Reading a minibinder interface one substitution at a time

The target is a bacterial DUF3310 domain-containing protein: MVNNPPHYKDASGIECIEVTKHMQFCGGNCFKYLYRAGQKGDAVEDLKKAAWYAERAWIMSEVLNKEAMDGVRLVAKHRTGNIAQAMNFLAEDFWGMVEMRIKSEITRLENE

The starting design is a 91-residue minibinder: SKNSPEEKPEVARKKKILLKEIKELIKEVDYELKHGPESSIDLLNLIKLALLDMQEFLNEEDIQLKLVNMIEENLKAVRKKFKKHIKKVKQ

Predicted complex (target, then binder):
Amino acid sequence: MVNNPPHYKDASGIECIEVTKHMQFCGGNCFKYLYRAGQKGDAVEDLKKAAWYAERAWIMSEVLNKEAMDGVRLVAKHRTGNIAQAMNFLAEDFWGMVEMRIKSEITRLENE
Amino acid sequence: SKNSPEEKPEVARKKKILLKEIKELIKEVDYELKHGPESSIDLLNLIKLALLDMQEFLNEEDIQLKLVNMIEENLKAVRKKFKKHIKKVKQ
């Protein structure tokens, strides 16, 4: 029952791992779950995990290097709404804003 | 309702303070966008977007106290990033 492996390319053409390999642990996991949300499994559960990792990245004072920043921005250009905005904030390590946008998306999905 | 009767006055109080602080910080960011170096533009625009987002959230009807508290912490972080950047540029 594995039809959508976590390494599938999205519309950007960039695999998630090509971005996360440049990132620190919590920020990388935050991005992974943002990348994956809505493509495989339960989007709300993925977003809850992303929000948890954003908060931890904030606590750990994680930052992005240029390679990670550039990769996140390229992926974000092929997203819309709260997910794209969360990624734009993530590229500059605005972890609190990432969390806010993720929680807004969770609320949006739960009100559908 | 999303807030208890005890929480409603706290929400109103914090909302008023935060909206005033956000408006003032936007003015500072706008000044730097007009008068600062071109190298600051991308970061300052993202900071302004964050401030406008917080403002929009605060203006939602029946905003929950938990979200107001999160915005308060976000504003502190955004202000710190702004001030750090301006200090670096002025050196």
């Amino acid at each position: 029952m594995v039809n959508n492996p976590p390494h599938y390319k999205d519309a950007s053409g960039i695999e998630c791992i090509e971005v996360t390999k440049h990132m620190q642990f919590c920020g990388g996991n935050c991005f992974k779950y943002l990348y994956r949300a809505g493509q495989k499994g339960d989007a709300v559960e993925d977003l809850k995990k992303a929000a948890w990792y954003a908060e931890r990245a904030w606590i750990m004072s994680e930052v992005l290097n240029k390679e990670a920043m550039d990769g996140v921005r390229l992926v974000a250009k092929h997203r819309t709404g709260n997910i794209a905005q969360a990624m734009n904030f993530l590229a500059e390590d605005f972890w609190g804003m990432v969390e806010m946008r993720i929680k807004s998306e969770i609320t949006r999905l739960e009100n559908e | 309702s999303k807030n208890s009767p005890e929480e409603k006055p706290e929400v109103a109080r914090k909302k008023k303070i935060l909206l005033k602080e956000i408006k003032e910080l936007i003015k500072e960011v706008d000044y730097e966008l007009k008068h600062g170096p071109e190298s600051s533009i991308d970061l300052l625009n993202l900071i302004k977007l964050a401030l406008l987002d917080m403002q929009e959230f605060l203006n939602e009807e029946d905003i929950q106290l938990k979200l107001v508290n999160m915005i308060e912490e976000n504003l502190k972080a955004v202000r710190k990033k702004f001030k750090k950047h301006i200090k670096k540029v002025k050196q």

The target's site is mostly helical, with Asp93 and Phe94 in a loop. The binder's second helix lies against the target's Gln85, Phe89, Glu92, Phe94, Met97, Met100 and Arg101, while its third also reaches the target's Trp58, Asp93, Gly96 and Glu99. All structures and binding effects here are computed, not measured, and may be mistaken. Each variant carries one substitution in the binder and is compared with the parent sequence, the best design so far.

What happens when M70K puts a positive charge on the third helix?

Result: The substitution is expected to enhance affinity greatly. Met70 rests against the target's Glu99 and Met100, whereas lysine forms salt bridges with the target's Glu55 and Glu99. Pairing with two acids probably outweighs repulsion from the target's nearby Lys103. This variant becomes the parent sequence.

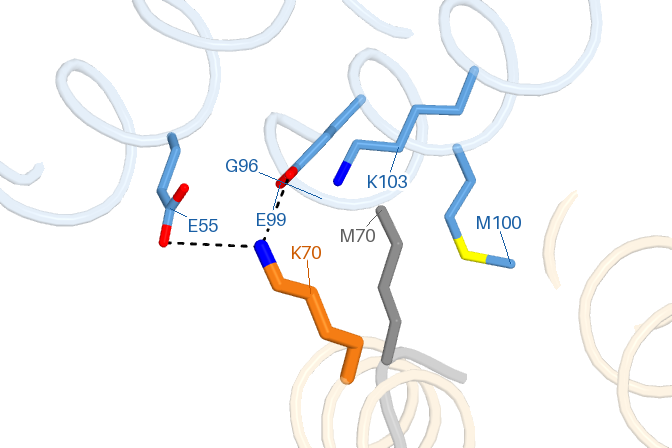
M70K, with the old side chain in gray, the new one in orange, and target residues including Glu55, Glu99 and Lys103 in blue. In every panel, a dashed line is a polar contact in that particular model; some don't hold up in repeat predictions, and the text doesn't count them.

How does L49Q, a polar substitution on the second helix, fare?

Result: The predicted effect is neutral. Leu49 touches the target's Gln85 and Phe89, and glutamine keeps only Phe89, so the Gln85 contact seems dispensable. The parent sequence stays.

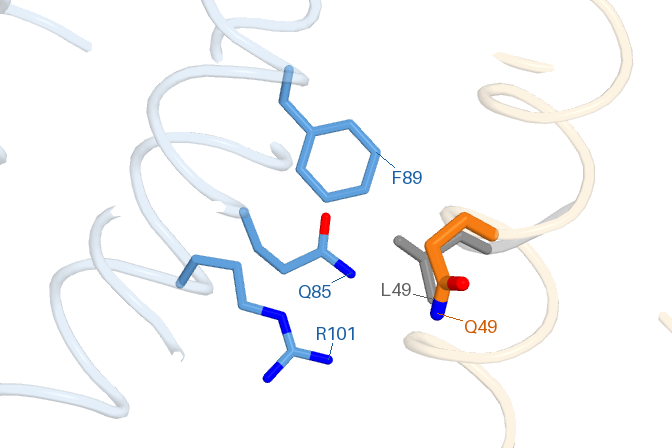
L49Q with the target's Gln85, Phe89 and Arg101.

What does L46N do, one helical turn away?

Result: The modelled interaction is about as strong as before. Asparagine gives up leucine's contacts with the target's Phe89 and Phe94, stays beside Asn88 and Glu92, and hydrogen-bonds to Glu92. Elsewhere, the binder's Asp42 gains a salt bridge to the target's Arg73, while the binder's Lys70 and Lys81 each lose one. Gains and losses may cancel, and Leu46 is kept.

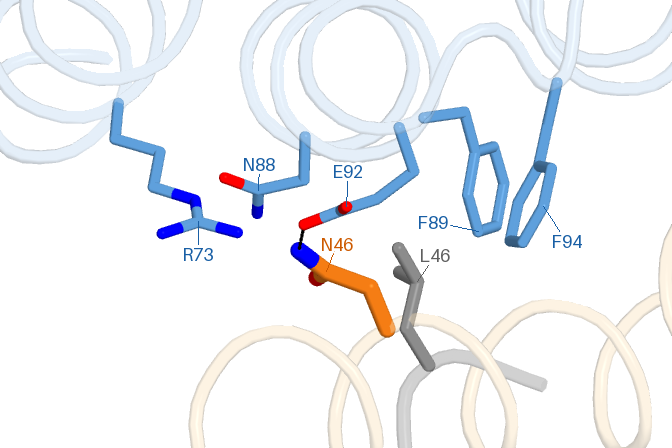
L46N with the target's Arg73, Asn88, Phe89, Glu92 and Phe94.

What if K81Y places an aromatic ring by the target's loop?

Result: The modelled interface deteriorates sharply. Lys81 forms salt bridges with the target's Glu92 and Asp93, hydrogen-bonds to the Glu92 backbone and leans on Phe94. With tyrosine, the binder cannot be placed reliably, so lost charge and added bulk are only possible causes.

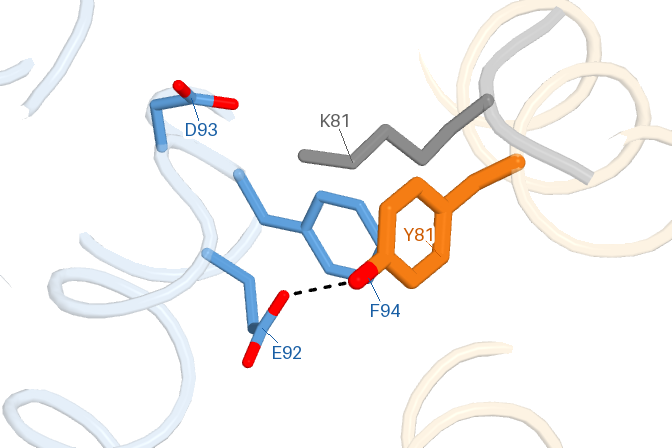
K81Y with the target's Glu92, Asp93 and Phe94.

How does the interface respond to an acid introduced by L43E?

Result: The predicted effect is strongly negative. Leu43 lies against the target's Glu92, but glutamate finds no lasting contact, plausibly because the two acids repel. The salt bridge from the binder's Lys81 to Glu92 also disappears.

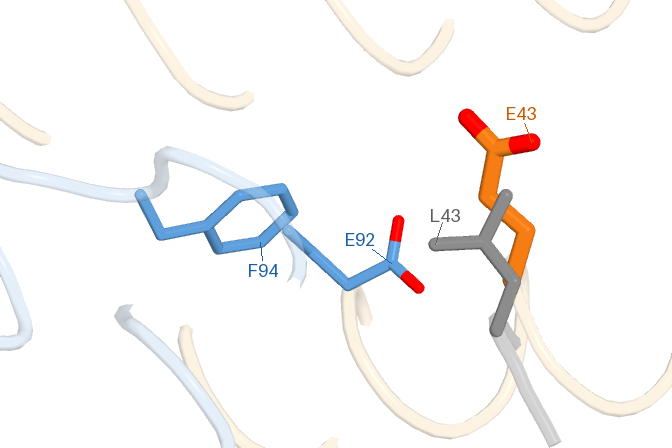
L43E with the target's Glu92 and Phe94.

What about a shorter amide at position 49, through L49N?

Result: Predicted affinity hardly moves. Asparagine loses the target's Gln85 and only grazes Phe89. Like the glutamine variant, this suggests that Leu49 contributes little, though it remains in the parent sequence.

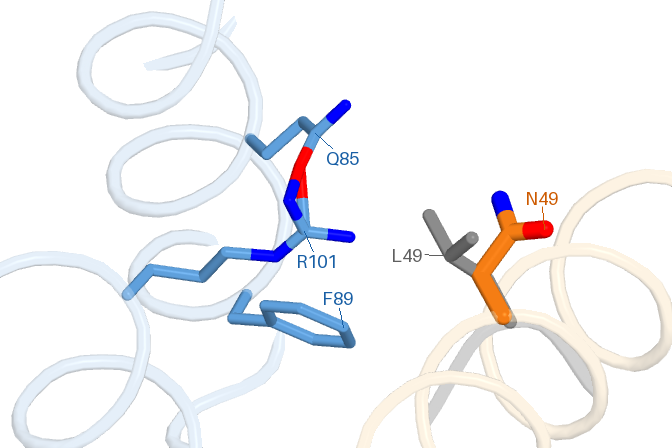
L49N with the target's Gln85, Phe89 and Arg101.

What follows when E73M exchanges an acid for a hydrophobic chain?

Result: The modelled interface is essentially unchanged. The binder's Glu73 and its methionine replacement both rest on the target's Trp58, so this contact apparently needs no charge. Glutamate stays.

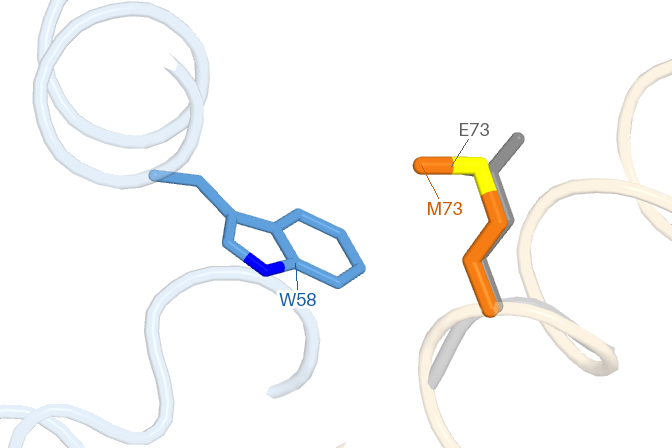
E73M with the target's Trp58.

What does reversing a charge with K70E do?

Result: The modelled interaction gets much weaker. Glutamate pairs with the target's Lys103 but forfeits lysine's salt bridges to Glu55 and Glu99. Together with the methionine comparison, this suggests that the two acids dominate the patch and favor a positive partner.

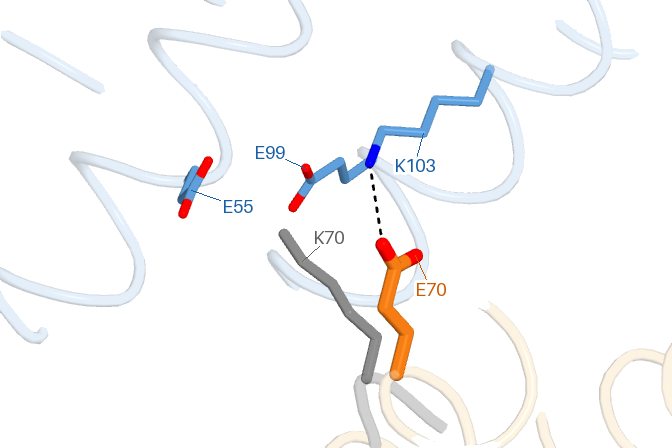
K70E with the target's Glu55, Glu99 and Lys103.

How does A50K, which lengthens and charges a small side chain, turn out?

Result: It is expected to reduce affinity severely. Ala50 sits against the target's Phe89 and Met97, and the lysine variant yields no trustworthy binding arrangement. A long, charged chain probably cannot fit this close, hydrophobic spot.

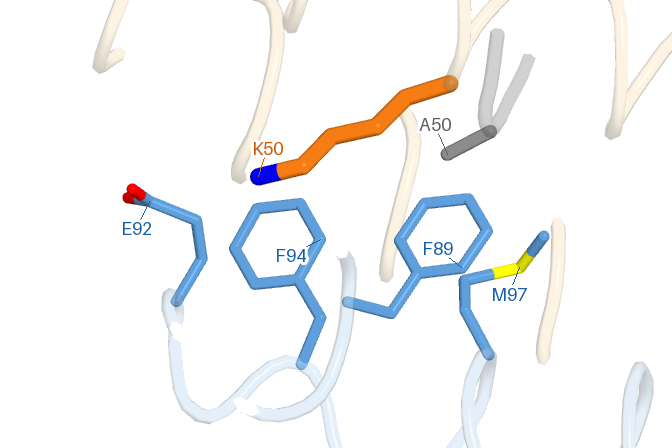
A50K with the target's Phe89, Glu92, Phe94 and Met97.

What changes when I47M swaps a branched side chain for a flexible one?

Result: Modelled binding stays about level. Methionine covers the target's Phe94 as isoleucine does, which appears sufficient even though the binder's Lys81 loses its salt bridge to the target's Glu92. Ile47 is retained.

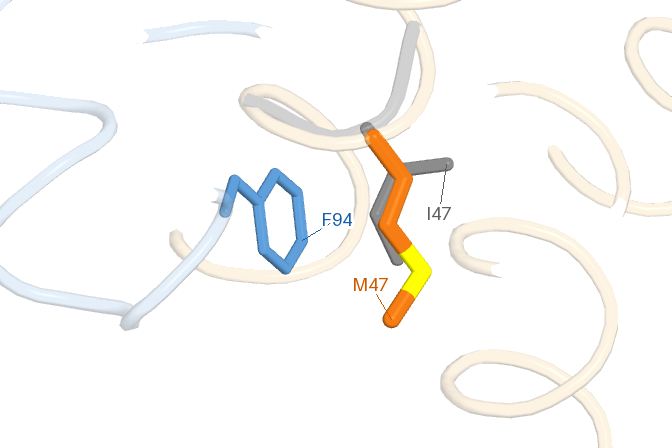
I47M with the target's Phe94.

And if I47S makes that side chain small and polar?

Result: The modelled interface deteriorates. Serine scarcely reaches the target's Phe94, and the binder's Asn74 loses contact with the target's Trp58. Either the smaller size or the polarity could be responsible.

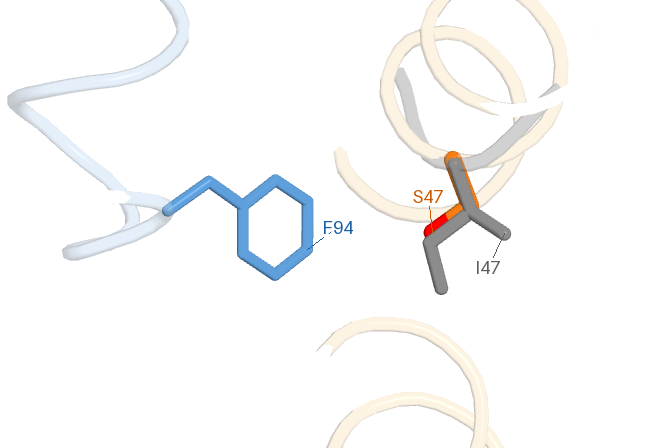
I47S with the target's Phe94.

How does I47A, small but nonpolar, compare with the parent sequence?

Result: The predicted effect is negative. Alanine also only brushes the target's Phe94, and the binder's Leu43 trades its contact with the target's Glu92 for one with that ring. Since alanine has no hydroxyl, lost bulk is the likelier explanation for both small residues.

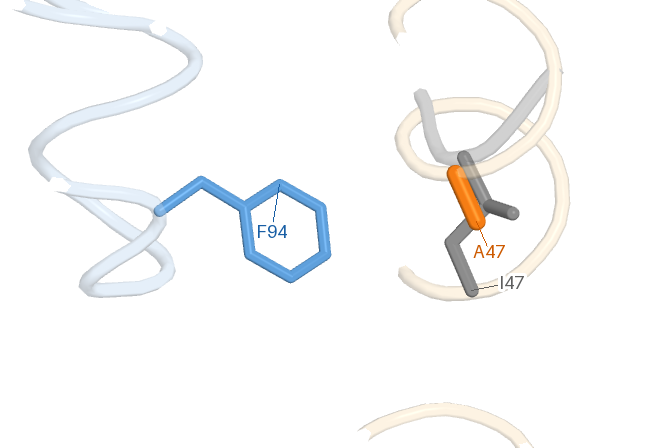
I47A with the target's Phe94.

Where does I47V, one carbon shorter than isoleucine, fall?

Result: No appreciable change in affinity is expected. Valine maintains the contact with the target's Phe94, so this position seems to need a hydrophobic group at least that large. The parent sequence keeps isoleucine.

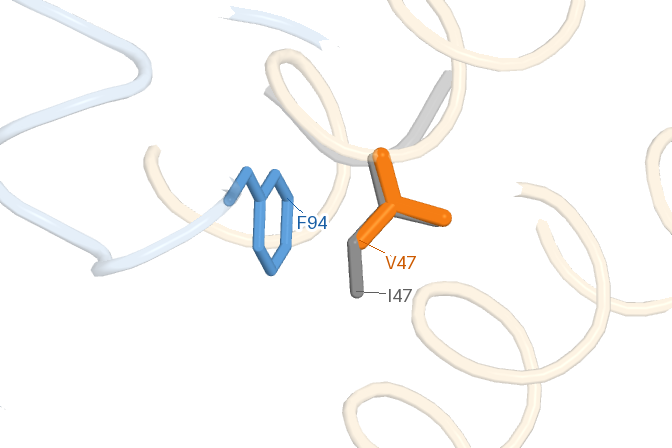
I47V with the target's Phe94.

What does I71K do, right beside the binder's Lys70?

Result: The modelled interaction gets far weaker. Lysine still touches the target's Met100, as isoleucine does, but gains no salt bridge, and the binder's Asn74 loses its hydrogen bond to the backbone of the target's Met97. An unpaired charge in hydrophobic surroundings is a plausible cause.

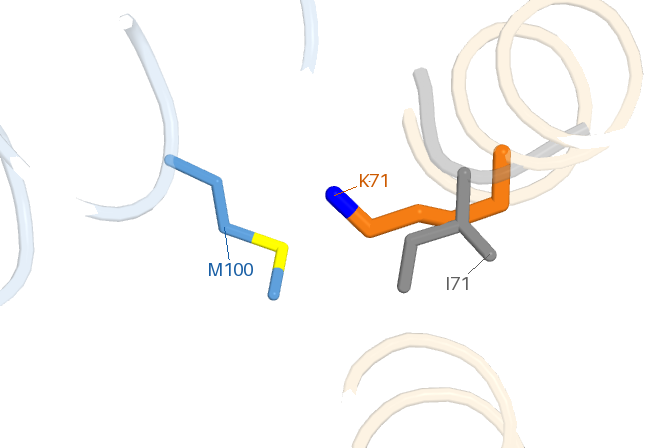
I71K with the target's Met100.

What is the effect of removing an aromatic ring with F57M?

Result: The predicted effect is negligible. Both side chains lie against the target's Met100, so hydrophobic contact seems to suffice without a ring. Phe57 stays.

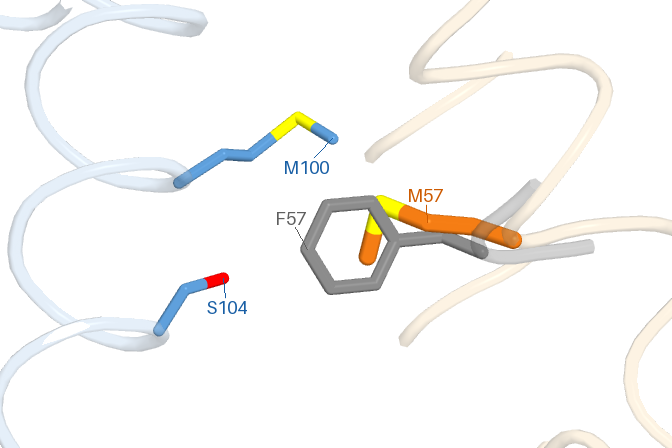
F57M with the target's Met100 and Ser104.

How does K81T, a short and uncharged replacement, perform?

Result: It is expected to reduce affinity. Threonine keeps the contact with the target's Phe94 but loses lysine's salt bridges to Glu92 and Asp93 and its backbone hydrogen bond. Tyrosine also lacks the charge, so both variants point to the value of lysine's amino group.

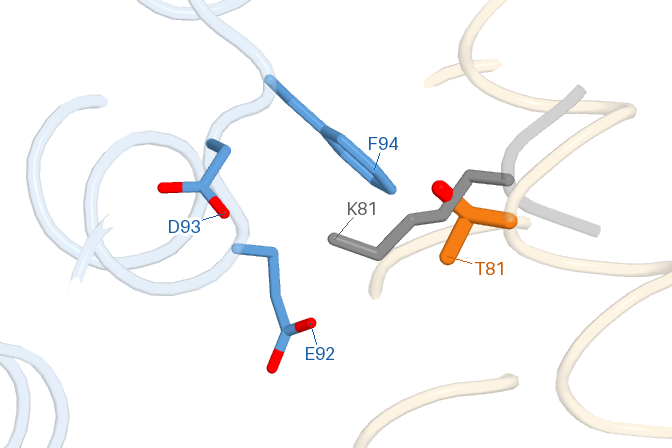
K81T with the target's Glu92, Asp93 and Phe94.

What happens when N74S shortens a polar side chain on the third helix?

Result: The modelled interface improves. Asn74 contacts the target's Trp58, Gly96 and Met97 and hydrogen-bonds to the Met97 backbone, whereas serine only skims these residues and Met100. The target's Phe94 gains the binder's Val78 as a neighbor and loses the binder's Leu46. The contacts do not clearly explain the gain, though a smaller residue may let the helix settle better. This variant becomes the parent sequence.

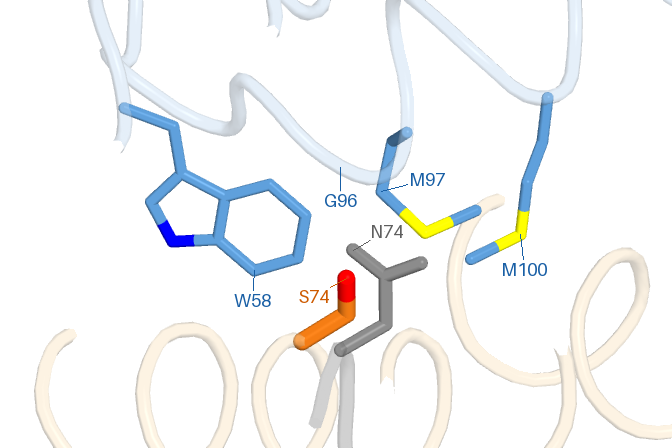
N74S with the target's Trp58, Gly96, Met97 and Met100.

How does L46M, one hydrophobic residue for another, affect this new parent sequence?

Result: The predicted effect is large and negative. Methionine touches the same target residues as leucine: Asn88, Phe89 and Glu92. Other contacts shift, with the binder's Leu43 leaving the target's Glu92 and the binder's Ala50 reaching the target's Phe94, but these do not readily account for the drop. Asparagine was tolerated in the earlier parent sequence, so leucine is not simply indispensable.

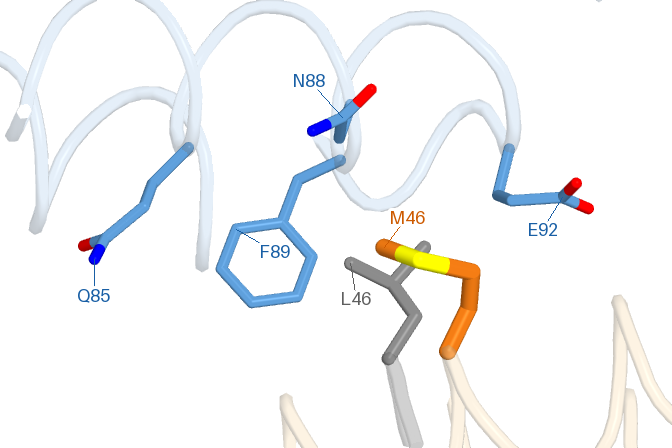
L46M with the target's Gln85, Asn88, Phe89 and Glu92.

The best design overall carries M70K and N74S and is expected to bind much more strongly than the starting design: SKNSPEEKPEVARKKKILLKEIKELIKEVDYELKHGPESSIDLLNLIKLALLDMQEFLNEEDIQLKLVNKIEESLKAVRKKFKKHIKKVKQ

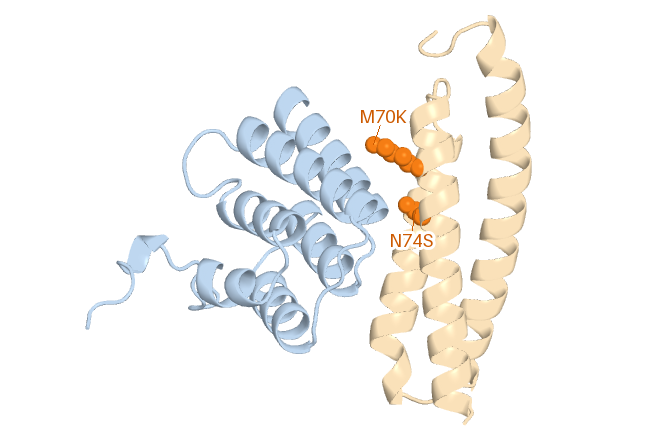
The final complex, with the target in pale blue, the binder in pale orange and the substituted side chains as orange spheres.

For this target, the predictions favor a hydrophobic center flanked by positive charges. The binder's Lys70 pairs with the target's Glu55 and Glu99, and its Lys81 with the acidic Glu92 region. Between them, they favor valine or a larger hydrophobic residue at binder position 47 against the target's Phe94, alanine at 50 against Phe89 and Met97, and isoleucine at 71 against Met100. Serine is preferred to asparagine at 74, and leucine is a sound choice at 43 and 46. Binder positions 49, 57 and 73 tolerate the substitutions tried.

The predictions argue against acids at binder positions 43 and 70, lysine at 50 or 71, very small residues at 47, methionine at 46, and giving up the charge at 81.